# Shaping a nanobody against a ribosomal protein acetyltransferase

The starting design is a 122-residue nanobody that sets all three of its CDR loops against the ribosomal-protein-alanine N-acetyltransferase of Chamaesiphon. Every structure and binding outcome here comes from a model's prediction, with nothing measured in the lab.

Target sequence: MGLDVTVNSISVEEIDSIVILDRLCFGGLWSIDSYRRELTNENSHFIGVSIDKTFAPDTAGIIGFGCFWAILDEAHITLLGIHPQYQRQGLGQLLLSALIDKARSIEMARATLEVRDSNHGAIQLYEKNGFQTVGRRKKYYQDTGEDGIIMWRGGLQDPNFRHIVV

Starting nanobody: DVQLVESGGGLVQPGGSLRLSCAASGFTFNIIVMGWFRQAPGKEREFIGAIFWDFGIPWYAYSEKGRFTISRDNSKNTLYLQMNSLRPEDTAVYYCAAWVRRGREGGLAEYWGQGTLVTVSS

Folding the sequences together gives this model.
């Protein structure tokens, strides 16, 4: 019997699970106060991927999440992370598709994001989903001295929109 | 200490041109989008257009085709609005706005300038 995976918006009541996932996925990128502000900001949109909470009780079943900012008609993806023990099972694709679906539902025309140039797996995922590299900022990430890759996708409101699946 | 300061407003005859500037200070690497808005007396604030800061590629409200051009100068942290073929209905207070990534803690911050008045006399 396989695990049923669900996709839902995340609310501020789930903040403790999100803080745990932030530490697991990103090493503690945002403080709990920052997450509280973002989870109550009407222009920040959080999507989570969940399984039955008995299999991931420390995060109440949430095993991945992502967020974007709605800025005018652009969705700026800020976070996308999957619990390390559930990676490489297609959940990143599922979460990205759900973020794009949310962006479409609130009439966003384009999506953009920033990614480390060394993160080839993430870059490949984004390229598979119609994102293109449109810029590079030298030594953008201060902790490693890495370049930041800026990727962009349009066409979110095309009448014939469909997710690009390979 | 983020600050946006508009300049370049004033009186202009119909058919004339103006170039507005918006100088941004207190941040450099965290600007995501900057944009221009206007508010005519007795009307709601109206979107003109915006620019994705890293690329310098603008987009515009459907109603503003052909007369207005948005650009930016990364080295001066300055946003521009070139307005041509001005009409009396373009009379408004023009505002710039910036959407900025708030440092290491993340989060989106929105900043507005105080505005610059453009008057197009008939």
């Amino acid at each position: 019997m396989g695990l049923d995976v669900t996709v839902n918006s995340i609310s501020v009541e789930e903040i403790d699970s999100i803080v745990i996932l932030d530490r697991l996925c990103f090493g503690g990128l945002w403080s709990i106060d920052s997450y509280r502000r973002e989870l109550t900001n009407e222009n920040s949109h959080f999507i989570g991927v969940s399984i039955d909470k008995t299999f991931a009780p420390d995060t109440a079943g949430i095993i991945g999440f992502g967020c974007f900012w709605a800025i005018l008609d652009e969705a700026h993806i800020t976070l996308l992370g999957i619990h390390p023990q559930y990676q490489r099972q297609g959940l990143g694709q599922l979460l990205l598709s759900a973020l794009i679906d949310k962006a479409r539902s609130i009439e966003m025309a384009r999506a953009t994001l920033e990614v480390r140039d060394s993160n080839h797996g993430a870059i490949q995922l984004y390229e598979k989903n119609g994102f293109q590299t449109v810029g590079r900022r030298k030594k953008y990430y201060q902790d490693t001295g890495e370049d930041g890759i800026i990727m962009w996708r349009g066409g979110l409101q095309d009448p014939n929109f469909r997710h690009i699946v390979v | 200490d983020v600050q946006l300061v508009e300049s370049g407003g004033g009186l202009v005859q119909p058919g004339g041109s103006l170039r507005l500037s918006c100088a941004a200070s207190g941040f450099t690497f965290n600007i995501i989008v900057m944009g221009w808005f206007r508010q005519a007396p007795g009307k709601e604030r109206e979107f003109i257009g915006a620019i994705f800061w890293d690329f310098g590629i603008p987009w515009y409200a459907y109603s503003e085709k052909g007369r207005f051009t948005i650009s930016r100068d990364n080295s001066k942290n300055t946003l521009y609005l070139q307005m041509n073929s001005l009409r009396p209905e373009d009379t408004a207070v023009y505002y710039c706005a910036a959407w900025v990534r708030r440092g290491r803690e993340g989060g989106l911050a929105e900043y507005w300038g105080q505005g610059t008045l453009v008057t197009v006399s008939s």

Residues are numbered sequentially along each chain, not by an antibody scheme. The nanobody gathers I32, V33, W99, L108 and the framework residue F47 around a hydrophobic patch formed by target W69, I71 and L72. CDR2 lays F52, F55 and W59 across neighboring strands. Salt bridges join binder D54 to target R137 and binder R101 to target E114.

Each design adds one mutation to the template, meaning the best design so far.

## CDR3 and the aromatic face of CDR2

R104L, in CDR3, is expected to enhance affinity. The arginine only grazes target G28, L29 and W30, and the leucine just brushes W30, so the contacts do not explain the gain. It may help to remove a flexible, charged side chain that has no partner. R104L joins the template.

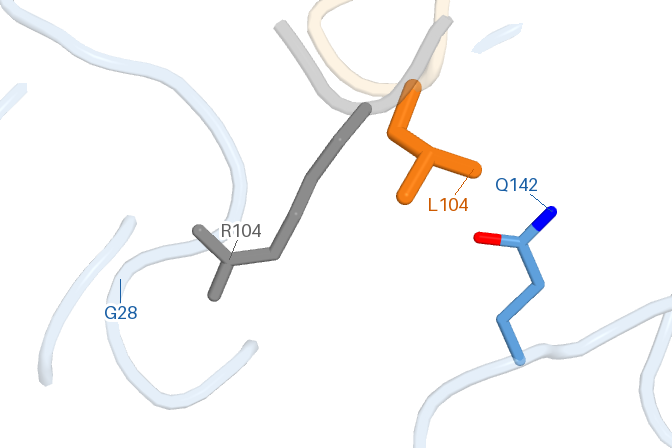
R104L near target G28 and Q142, with the old side chain in gray, the new one in orange and target residues in blue. In every panel, a dashed line is a polar contact in that particular model; the description keeps to bonds found in a majority of the models.

Next door, E105L underperforms in silico. The glutamate hydrogen bonds to target S34 through both its backbone and its side chain. A leucine side chain cannot hydrogen bond, which may be the cost, but this complex is modelled too uncertainly to read its contacts.

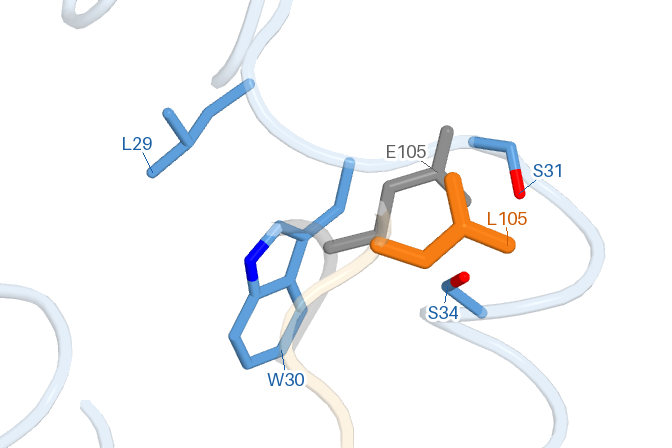
E105L beside target L29, W30, S31 and S34.

F52Y, in CDR2, leaves predicted affinity about the same. The phenylalanine rests against target H76 and I150, and the tyrosine keeps these while also reaching T112 and W152. Touching more of the target brings no clear benefit here, and the template keeps F52.

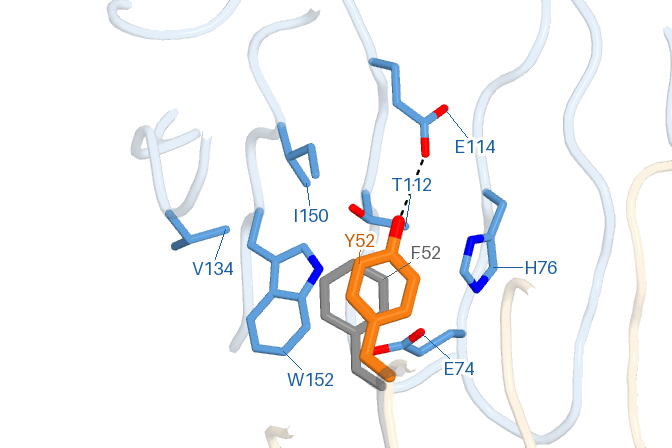
F52Y among target residues including H76, T112, I150 and W152.

W99G, in CDR3, brings a large predicted loss. The tryptophan covers target I71 and L72, and with glycine the nanobody has no reliable placement. Removing the ring probably leaves a gap over the hydrophobic patch, and glycine may also loosen the loop.

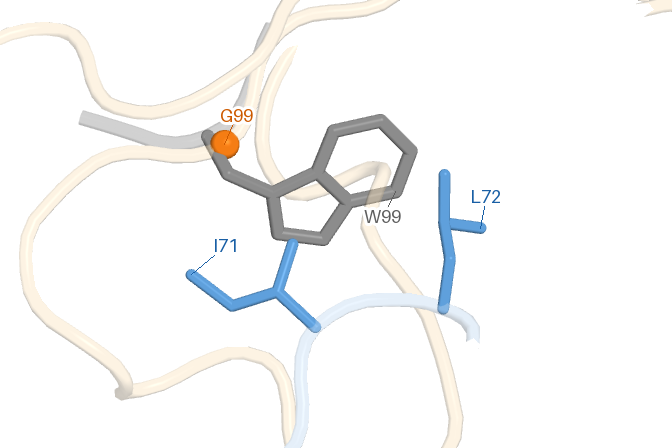
W99G laid onto the template's pose, with target I71 and L72.

E105V is expected to reduce affinity. Valine retains the backbone hydrogen bond to target S34 but cannot reproduce the one from the glutamate side chain. This suggests that the side chain itself contributes, beyond where it holds the backbone.

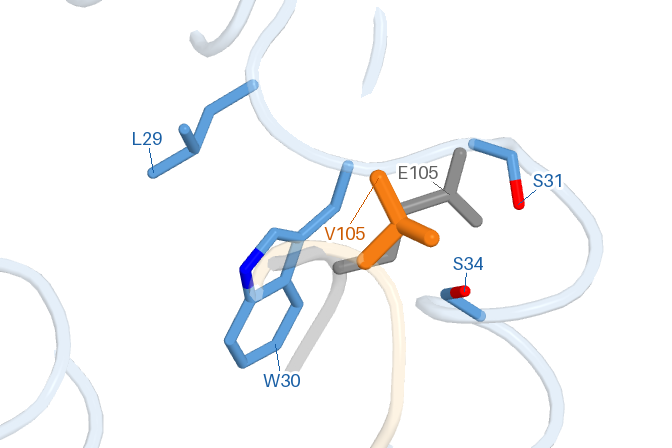
E105V with target L29, W30, S31 and S34.

E105T also underperforms the template in silico. Threonine only skims target L29, W30 and S34, and the backbone hydrogen bond from binder G107 to target E38 disappears. A short polar side chain apparently cannot replace glutamate's reach or charge, so E105 stays.

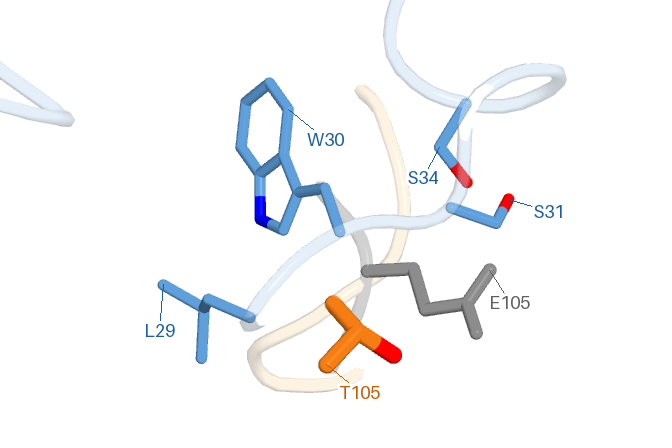
E105T alongside target L29, W30, S31 and S34.

## CDR1 and its neighbors on the target

N30Y, in CDR1, produces a large predicted gain. The asparagine has no consistent partner, whereas the tyrosine lies against target R137 and Y140. An aromatic ring suits both the flat guanidinium group of an arginine and the ring of another tyrosine.

The effect spreads: binder F29 and L104 now meet target Y140, and binder I31 gains a backbone hydrogen bond to target R137. In exchange, binder F55 leaves target I150, binder W59 leaves target E74, and binder E105 loses its backbone bond to target S34. The new cluster around Y140 seems to outweigh these losses, and N30Y is carried forward.

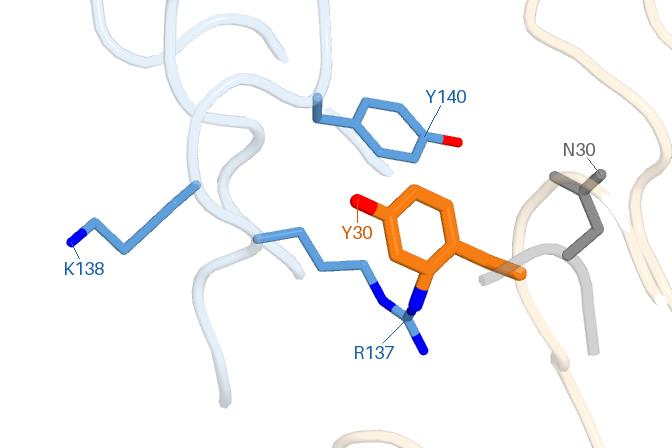
N30Y next to target R137, K138 and Y140.

V33I makes no appreciable difference in silico. Isoleucine keeps valine's contact with target I71 and extends to E74, while binder F55 loses target W152. An extra methyl group beside an acidic residue may have little to offer. The template retains V33.

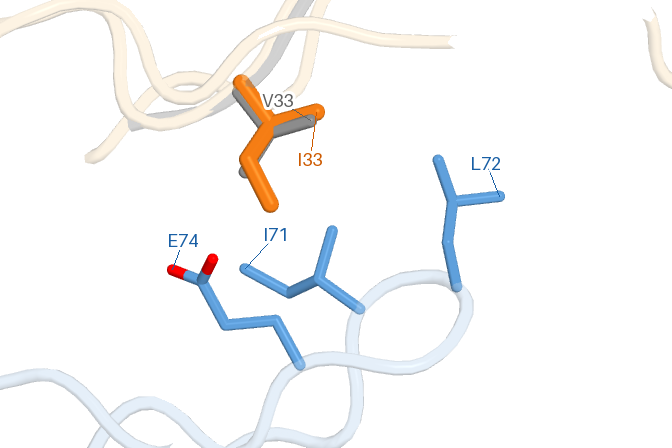
V33I with target I71, L72 and E74.

Y30D is expected to reduce affinity sharply. Aspartate forms a salt bridge with target R137 but gives up the ring's packing against R137 and Y140. Binder F29 also leaves Y140, and binder I31 loses its backbone bond, although CDR2 gains some packing. Charge pairing looks like a poor substitute for aromatic surface here.

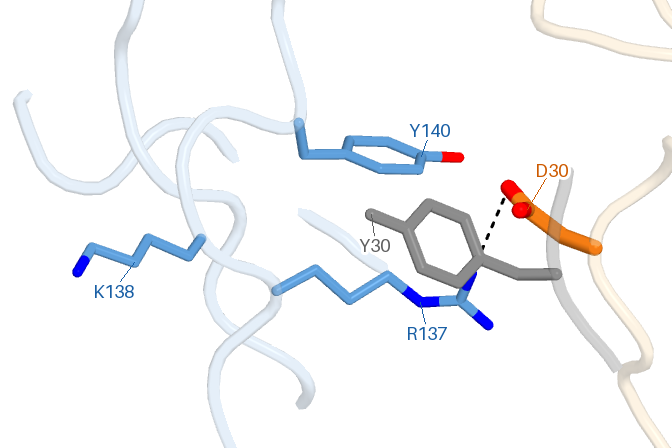
Y30D beside target R137, K138 and Y140.

F29V underperforms by a wide margin in silico. Phenylalanine reaches target Y140, while the shorter valine makes no lasting contact with the target. New packing by binder F52 and W59 does not compensate, suggesting that the F29 ring is an important part of the cluster around Y140.

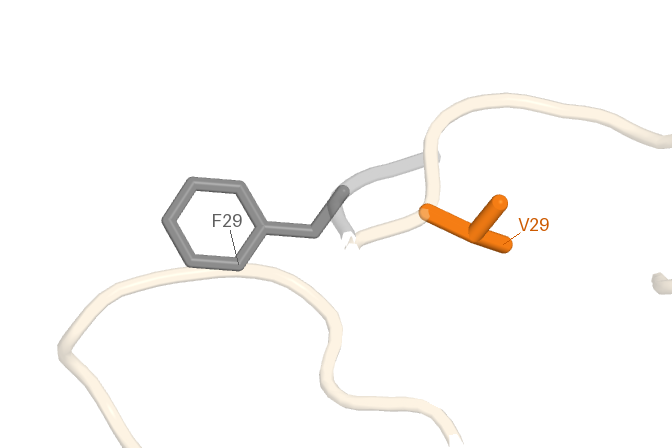
F29V, with the template nanobody laid onto the variant's pose.

## CDR3 between target W30 and E114

R101D, in CDR3, gives a large predicted loss. Both side chains touch target W69, but aspartate breaks the salt bridge with target E114 and brings a negative charge toward an acidic site. Binder F29 loses target Y140, and binder I31 and L104 lose their backbone hydrogen bonds to target R137 and W30, respectively. The arginine may help seat both loops.

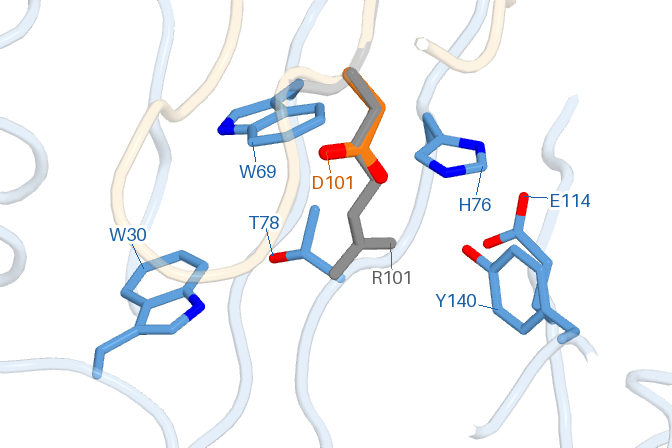
R101D among target residues including W30, W69, E114 and Y140.

G106E is expected to reduce affinity substantially. Glycine sits lightly against target W30, E38 and W69, and glutamate makes only glancing contact with W30 and S34. Farther away, binder F29, Y30 and I31 lose contacts with target Y140 or R137, while binder F37 and F55 gain packing. The loop may need glycine's small size or backbone freedom for the nanobody to sit as before.

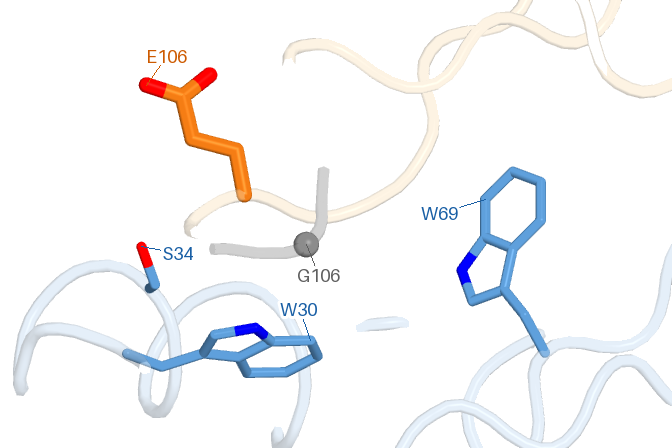
G106E near target W30, S34 and W69.

R101Y falls far short of the template in silico. The ring preserves contact with target W69, but the salt bridge to target E114 is gone, along with the same F29, I31 and L104 contacts that the binder loses with aspartate. Both replacements touch W69 and both fare badly, which points to arginine's long, positively charged side chain as the feature that matters.

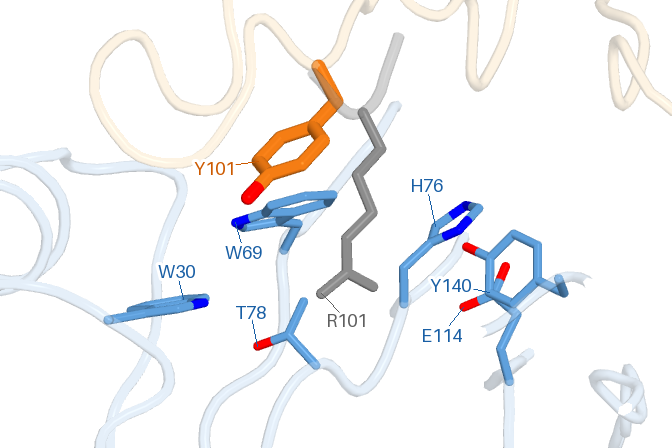
R101Y with target W69, H76, E114 and Y140 among its neighbors.

## CDR2 and the edges of the interface

F52Q, in CDR2, outperforms the template in silico. By this stage the phenylalanine lies against target E74, T112 and I150. Glutamine stays against E74 and adds a hydrogen bond to it, plausibly a better match for a carboxylate than a nonpolar ring.

Around it, binder F55 regains target I150, and binder W59 settles onto target L72 and E74. Some contacts go, including binder I31's backbone bond to target R137, so that bond appears dispensable. F52Q enters the template.

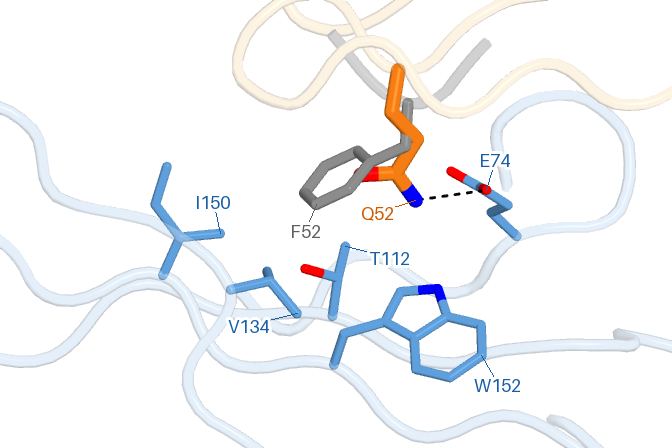
F52Q with target E74, T112, V134, I150 and W152.

Y30D, now on the template carrying Q52, again brings a large predicted loss. A salt bridge to target R137 once more replaces the aromatic packing, and this time binder L104 loses both its contact with target Y140 and its backbone bond to target W30. The preference for tyrosine holds in both backgrounds.

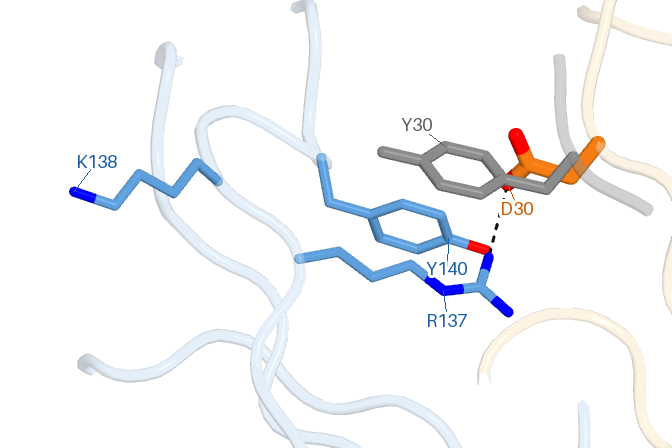
Y30D near target R137, K138 and Y140.

G107Y, in CDR3, is expected to reduce affinity. Glycine hardly engages target E38 and W69, whereas tyrosine presses against target R37 and E38, and binder L108 gains a backbone hydrogen bond to E38. However, binder Y30 comes away from target R137 and Y140, and binder R101 loses its salt bridge. The local gains seem to cost more valuable interactions elsewhere.

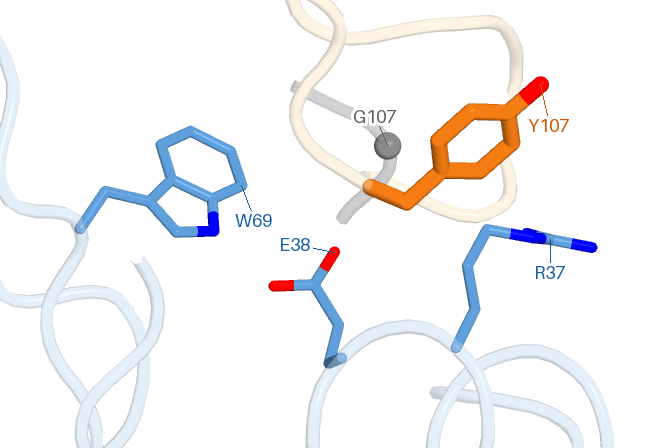
G107Y beside target R37, E38 and W69.

E105R underperforms heavily in silico. In this template the glutamate leans on target W30. Arginine instead contacts target L29 and hydrogen bonds to the backbone of G28 and L29, while binder L104 loses its backbone bond to W30 and binder W59 leaves target R110. Every replacement tried at this position removes the negative charge, so charge may matter, although no salt bridge accounts for it.

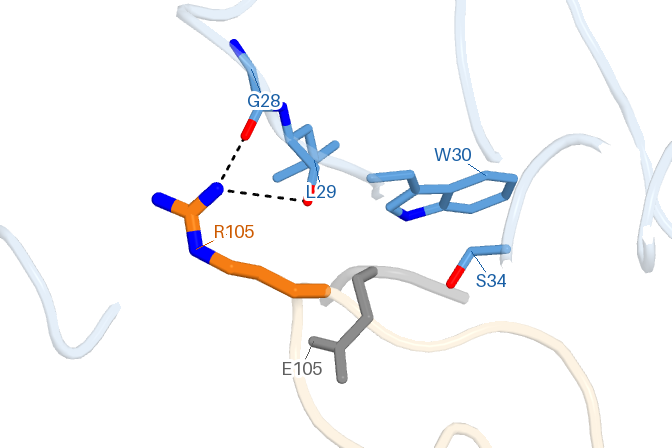
E105R with target G28, L29, W30 and S34.

W59Y, in CDR2, results in a predicted loss. Tryptophan spans target L72, E74 and R110 and hydrogen bonds to D73, while tyrosine keeps only R110. The smaller ring probably cannot match the indole's combination of breadth and a well-placed hydrogen bond donor, so W59 stays.

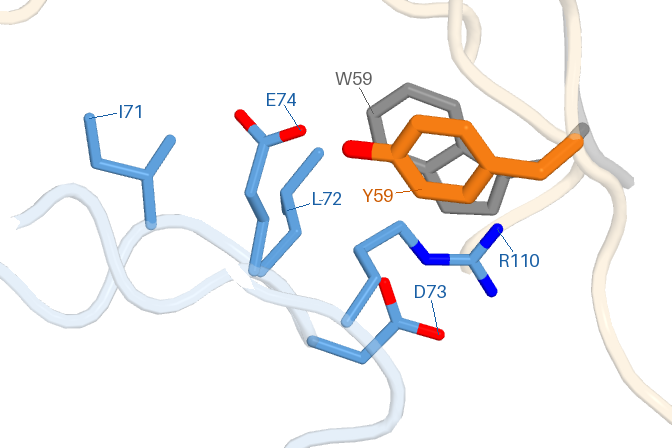
W59Y alongside target I71, L72, D73, E74 and R110.

## What this target wants from a binder

The best design overall carries R104L, N30Y and F52Q. It far outperforms the starting nanobody in silico, and its interface is predicted with confidence.

Final nanobody: DVQLVESGGGLVQPGGSLRLSCAASGFTFYIIVMGWFRQAPGKEREFIGAIQWDFGIPWYAYSEKGRFTISRDNSKNTLYLQMNSLRPEDTAVYYCAAWVRRGLEGGLAEYWGQGTLVTVSS

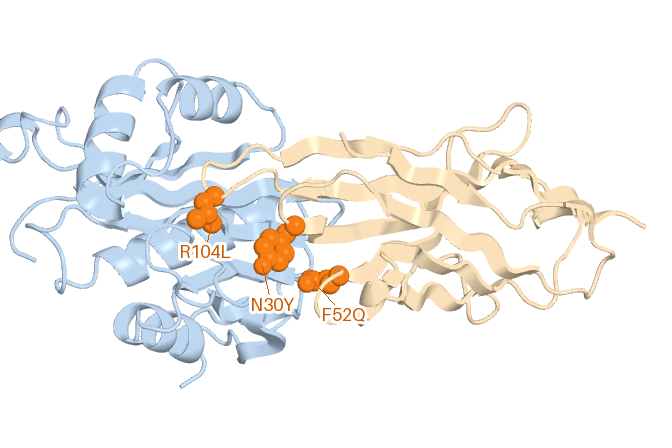
The final complex, with the target in pale blue, the nanobody in pale orange and the side chains changed by N30Y, F52Q and R104L as orange spheres.

The predictions favor broad hydrophobic cover for target W69, I71 and L72. Tryptophans at binder positions 99 and 59 are central to it, supported by V33, L108 and framework F37 and F47. A second cluster surrounds target Y140, where the binder does best with aromatic rings at 29 and 30 and leucine rather than arginine at 104.

At the target's acidic residues, the predictions favor complementary partners: arginine at binder position 101 for target E114, and glutamine at 52 for target E74. Binder D54 still pairs with target R137, though no mutation tests its importance. Within CDR3, glutamate at 105 and glycines at 106 and 107 are preferred over every alternative tried.

The changes to avoid, on these predictions, are shrinking the aromatic side chains at 29, 30, 59 and 99, removing the charges at 101 and 105, and adding bulk at those glycines. A new salt bridge or extra packing can accompany a predicted loss when established contacts give way, so each mutation needs to be judged across the whole interface.